Designing a nanobody against a DUF559 domain-containing protein

How can a nanobody grip a surface that mixes oily side chains, opposite charges and exposed backbone? That was the problem posed by this site on a DUF559 domain-containing protein from Sphingobacteriaceae. Nothing was tested at the bench: the structures and every effect on binding were model predictions.

Target: MAKWGRPGQGKSIVKEIIDKGFIRIGDRFFHPSTAEAKSRLTPKKKRSKINRTGDINDTRNIRNKENHQDAFIRLIKLELDLEVWPEFYFCTERQFRIDYAIPELKIAIEQEGGIWMKGNSGHSSGSGIARDMEKNNLLVEKGWRLIRRQPNEMLSISTLCVIRKALQ

Starting nanobody: EVQLVESGGGLVQAGGSLRLSCAASGSISNTAVMRWYRQAPGKQRELVASILKNGKTEYVDSVKGRFTISRDNAENTLYLQMNSLKPEDTAVYYCWDIEDTYGGVDYWGQGTQVTVSS

In silico complex, binder last:
Amino acid sequence: MAKWGRPGQGKSIVKEIIDKGFIRIGDRFFHPSTAEAKSRLTPKKKRSKINRTGDINDTRNIRNKENHQDAFIRLIKLELDLEVWPEFYFCTERQFRIDYAIPELKIAIEQEGGIWMKGNSGHSSGSGIARDMEKNNLLVEKGWRLIRRQPNEMLSISTLCVIRKALQ
Amino acid sequence: EVQLVESGGGLVQAGGSLRLSCAASGSISNTAVMRWYRQAPGKQRELVASILKNGKTEYVDSVKGRFTISRDNAENTLYLQMNSLKPEDTAVYYCWDIEDTYGGVDYWGQGTQVTVSS
């Protein structure tokens, strides 16, 4: 199952969307009237050097913050006055990403949406579990506190309460 | 762009009931979350109740068992049924929603005054 906020993809579907005038930026399609599409059509300044530092100075993290704003990020800003960083690279050893990070407080929020559960997909679940273990151990080594939620819980009061308790 | 207009506020004796309505100018069937907030004079705004897109409802402890949030997608209206009202419930009540779209755009109503006399 695709995580919340990700566009679906297929070759004939992609061509049809582009033929209708939508602008592809990364994984997502935007109507030409959106700020994202208008920004693409405006000449851009020369970009800074890419830095892969695994923190808030990482250019990948800065780009992801700009490009992946959503209802969860807005809600946490509204309720808790905290900056949430989507798709956050937290280390230099591997290219693991946190779904939603609060780097100021080292809080990592991960959606556990799997087609229904990671353990049910037989032959790939063993390697997926091992990769999740490596990622979780690296989060611990880097001082992150992990919160895991199902996608349908992300906007709930209960998720807000779990995050609020981590602030205490 | 969605406009939210609250109604149904007023003055009521303690122990009484009120039903607040929030009319939306567009469809609410695909909003991610709708909520009621309240703000008493000199206090910070506080969350009261939420209803998720899938219909799940949630309440803060101070109103559980007394307040019921609901919505009618055909009428594009959010409701708050308030029973067993207390003077502590006196506040301006605000309707809020957030879209399930890029950028996470949220909207606020103008508010409706609820006053509970002892």

Numbering ran sequentially along each chain, not by an antibody scheme. At the start, the nanobody's CDR3 lay along the target helix bearing A71, R74, L75 and L78, while CDR2 covered target L155 to S158. Between them, nanobody R35 paired with target E79. Each design made its swaps in the template, meaning the best nanobody so far.

1. T31V+I98L+V105D came out behind in the prediction. In CDR3, L98 kept isoleucine's contacts with target A71 and R74 and added L75. D105 only grazed target R74, and position 31 stayed unengaged. Nanobody V33, Y37 and W96 each lost some packing, which may have outweighed the gains.

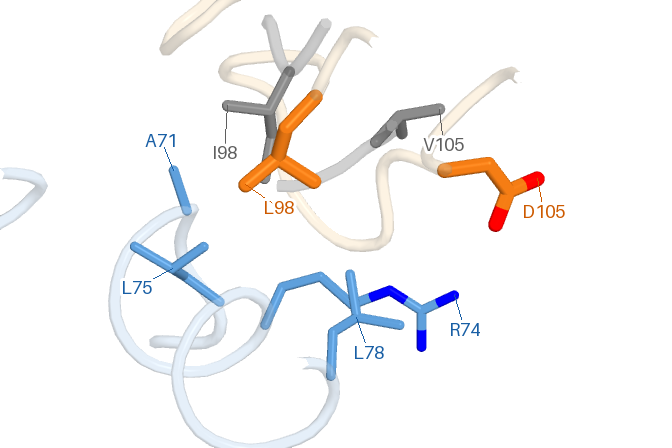
I98L+V105D near target A71, R74, L75 and L78, with old side chains gray, new ones orange and target residues blue. Only one of the repeated predictions is pictured each time, with dashes for its possible hydrogen bonds; the text follows the consensus of the predictions, so the two can differ.

2. With G104Y+D106Q, the design came out far behind in the prediction, and the model could not place it reliably. Nanobody G104 had sat close to target D70, A71 and R74, perhaps leaving no room for a ring. Neutral glutamine also could not reproduce D106's salt bridge with target R74.

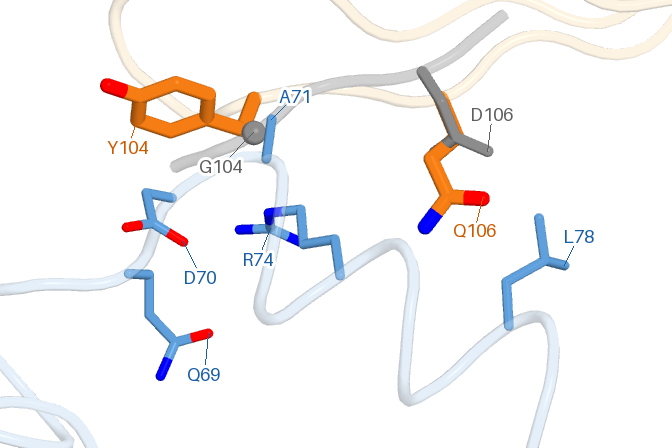
G104Y+D106Q beside target D70, A71 and R74.

3. Y102Q+D106L finished behind the template in the prediction. Q102, like the tyrosine, only brushed the target near Q69. L106 made no lasting contact where aspartate had paired with target R74. The nanobody shifted, and its W108 left target L78 for W4.

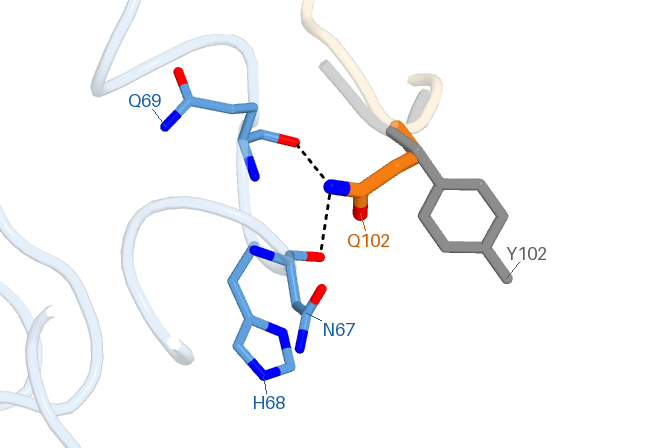
Y102Q near target N67, H68 and Q69.

4. The prediction put S50W+D100M+G103S far behind, with no trustworthy pose. In CDR2, the small S50 had rested against target I157, so tryptophan may have crowded that spot. The CDR3 swaps could also have mattered, since G103 had shared a backbone hydrogen bond with target Q69.

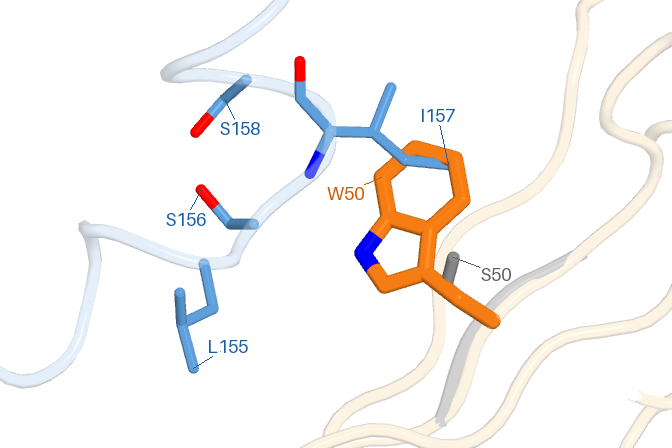
S50W beside target L155, S156 and I157.

5. R35M+Y59D came out behind in the prediction. Nanobody R35, in CDR1, had formed a salt bridge with target E79 and a hydrogen bond to the L155 backbone. Methionine's side chain could supply neither, and it merely skimmed target L75 and L78 in a different pose. Position 59 remained at the fringe of target I157.

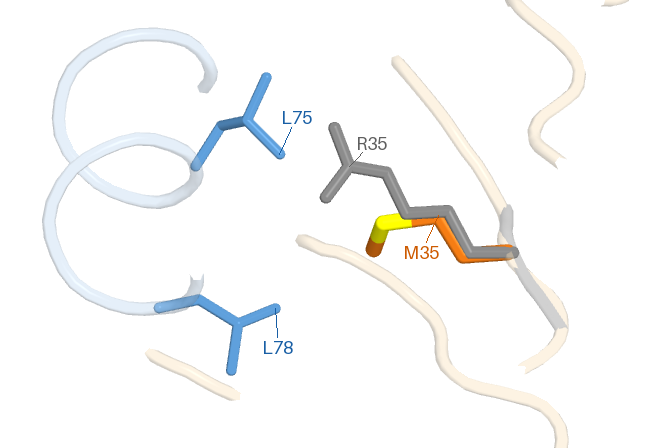
R35M near target L75 and L78.

6. E58I+G104R fell far behind in the prediction, leaving the pose uncertain. Nanobody E58 had hydrogen-bonded to the backbone of target I157 and S158, which a hydrocarbon side chain could not do. Arginine also brought bulk and positive charge close to target R74.

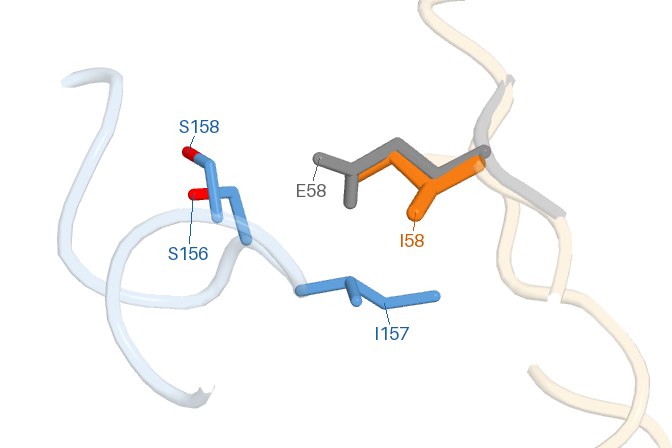
E58I beside target S156, I157 and S158.

7. For E58D+Y102I, the prediction placed the design behind. Aspartate kept the hydrogen bond and packing with target I157 but lost S156 and S158, plausibly because it was one carbon shorter. New contacts, from I102 to target H68 and from the G104 backbone to target R74, evidently did not compensate.

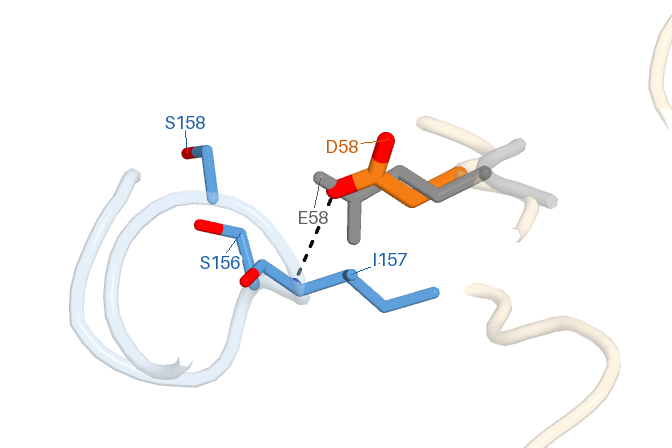
E58D beside target S156, I157 and S158.

8. L52V+I98Q+D106E came out far behind in the prediction, without a dependable pose. All the replaced residues had been in the interface: L52 against target L155 and S156, I98 against A71 and R74, and D106 paired with R74. Lost reach, added polarity or a displaced charge could each have contributed.

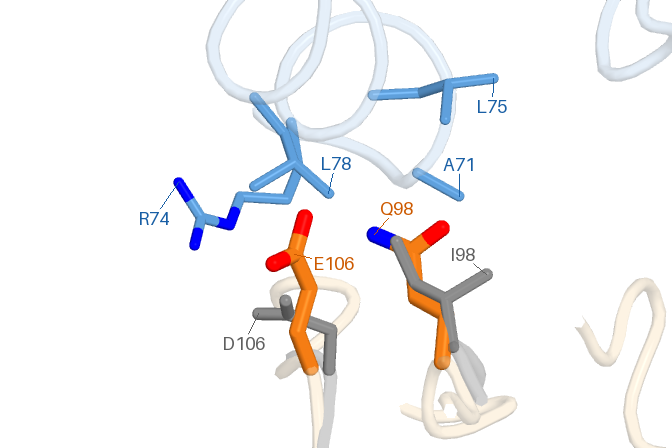
I98Q+D106E near target A71, R74, L75 and L78.

9. The design with L52S+G103A landed far behind in the prediction and found no convincing placement. Serine removed most of the nonpolar surface that had covered target L155 and S156. Alanine may also have altered the CDR3 turn beside target Q69.

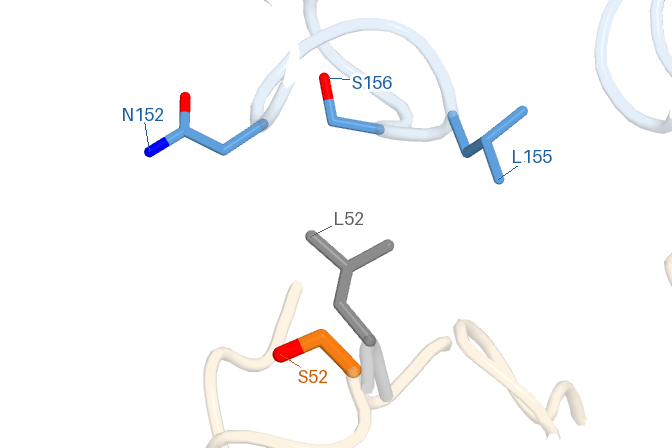
L52S near target N152, L155 and S156.

10. R35G+S50E+E58D ended far behind in the prediction, its pose unresolved. Glycine removed the partner of target E79, glutamate put a charge beside the oily target I157, and aspartate shortened the reach toward the target backbone.

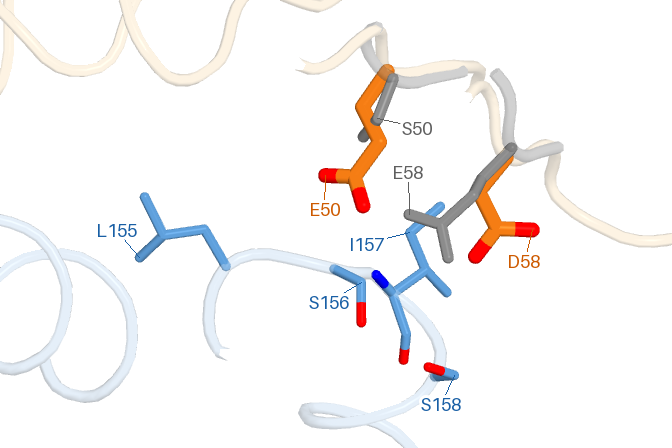
S50E+E58D beside target S156, I157 and S158.

11. R35H+Y102W+G104D also came out far behind in the prediction, with no reliable pose. Histidine, shorter than arginine and mostly neutral, was probably a poor partner for target E79. CDR3 meanwhile gained a larger ring and an acid near target D70.

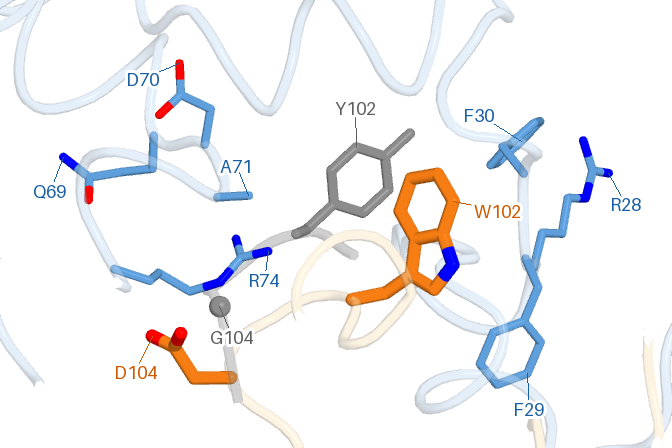
Y102W+G104D with target Q69, D70, A71 and R74.

12. The prediction left Y59F+I98L+D100S behind. F59 and L98 made much the same contacts as their predecessors, and S100 lost a faint touch on target W4. Packing slipped elsewhere, between nanobody V33, W96 and D106 and target L155, L75 and R74, respectively.

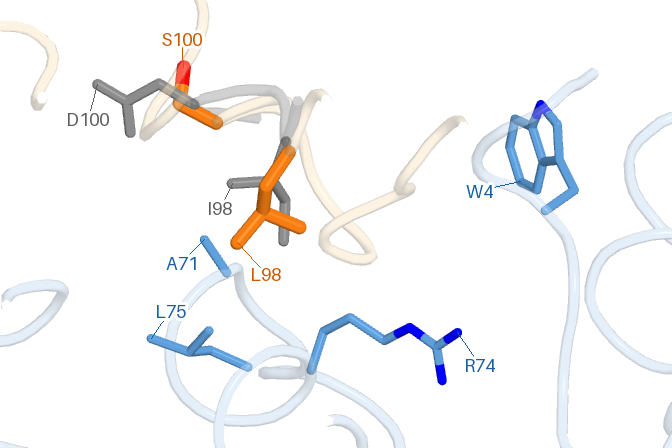
I98L+D100S with target W4, A71, R74 and L75.

13. K56N+Y102R came out ahead in the prediction and became the template. The contacts did not explain why. Position 56 in CDR2 stayed unengaged, R102 only brushed target N67 and Q69, and nanobody W96 lost its contact with target L75.

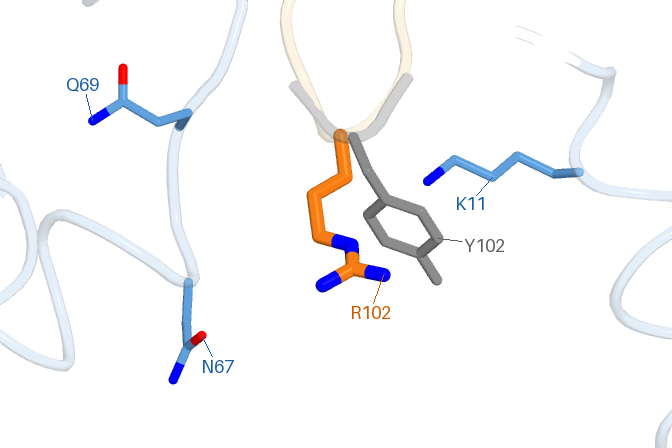
Y102R near target K11, N67 and Q69.

14. Against that template, S50L+E58A+G104R dropped far behind in the prediction and could not be placed with confidence. Alanine removed the carboxylate that had held the backbone of target I157 and S158, while both other swaps enlarged small residues lying close to the target.

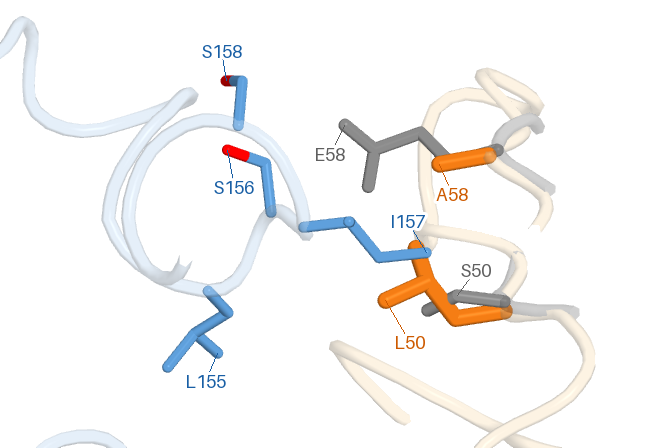
S50L+E58A beside target S156, I157 and S158.

15. G103N+G104A moved ahead in the prediction, and both swaps were carried forward. Where G103 had bonded through its backbone to target Q69, asparagine hydrogen-bonded to the backbone of N67 and Q69. A104 turned a loose approach into packing against target D70, with its backbone bonding to Q69 and R74. Nanobody R102 gained backbone bonds too, although R35 and E58 each lost a hydrogen bond. A methyl group apparently fitted at 104 where larger groups may not have.

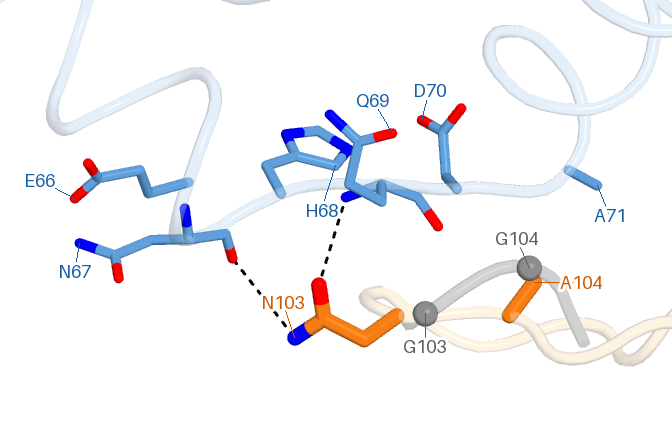
G103N+G104A beside target N67, Q69, D70 and A71.

16. I98F+T101G+V105R came out ahead in the prediction and became the next template. Phenylalanine extended isoleucine's contacts with target A71 and R74 to L75 and L78, its broad ring suiting that nonpolar patch. G101 gained a backbone hydrogen bond with target A71, and R102 now bonded to the target E66 backbone. R105 made no lasting contact, while nanobody Y37 lost target E79 and W96 lost L78. No swap could be credited alone.

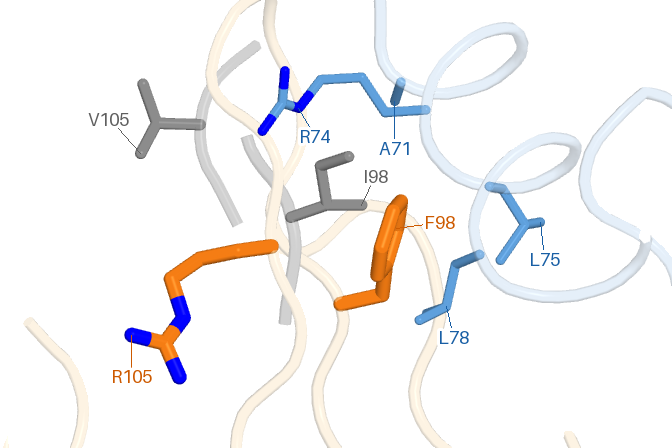
I98F+V105R near target A71, R74, L75 and L78.

17. With L52Q+R102L, the design came out far behind in the prediction. Q52 kept target L155 and bonded to the N152 backbone, but gave up S156. Leucine at 102 lost arginine's hydrogen bond to target E66 and only grazed Q69. Nanobody G101 and A104 both lost their hold on target A71, suggesting a loosened CDR3.

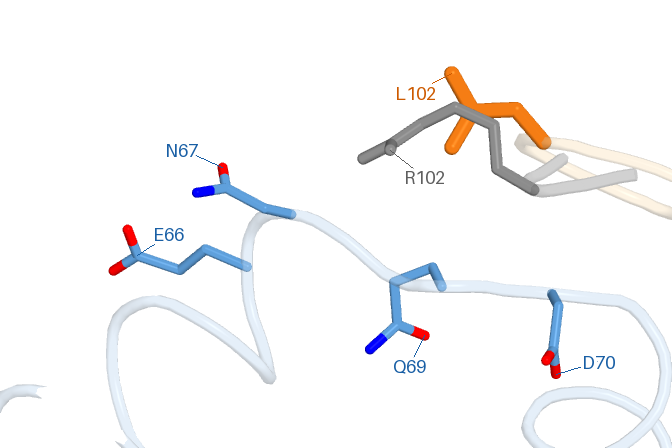
R102L near target E66, N67, Q69 and D70.

The best design overall was number 16, carrying K56N+I98F+T101G+Y102R+G103N+G104A+V105R. It came out far ahead of the start in the prediction, with a confidently modelled interface.

Final nanobody: EVQLVESGGGLVQAGGSLRLSCAASGSISNTAVMRWYRQAPGKQRELVASILKNGNTEYVDSVKGRFTISRDNAENTLYLQMNSLKPEDTAVYYCWDFEDGRNARDYWGQGTQVTVSS

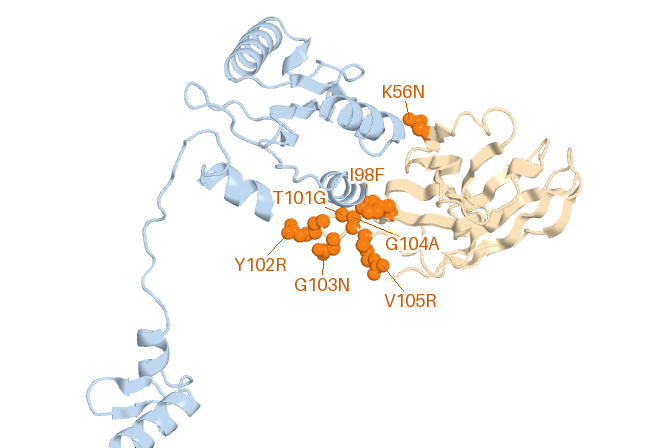
The final complex, with the target pale blue, the nanobody pale orange and side chains that differ from the start as orange spheres.

What did this target want? Because swaps always came in groups, the preferences at single positions remained inferences. The predictions favored keeping nanobody R35 opposite target E79, and covering target L155 to S158 with nonpolar L47 and L52, a small S50, and an E58 long enough to bond along the backbone. In CDR3, they favored an aromatic F98 across the target helix, a compact G101 and A104, and hydrogen-bonding side chains, R102 and N103, near the backbone of target E66 to Q69.

The predictions disfavored bulk or charge at nanobody positions 50 and 104, and every design that replaced R35, L52, E58 or D106. The case for D106 was less clear chemically, since it ended up against target L78 without its original salt bridge.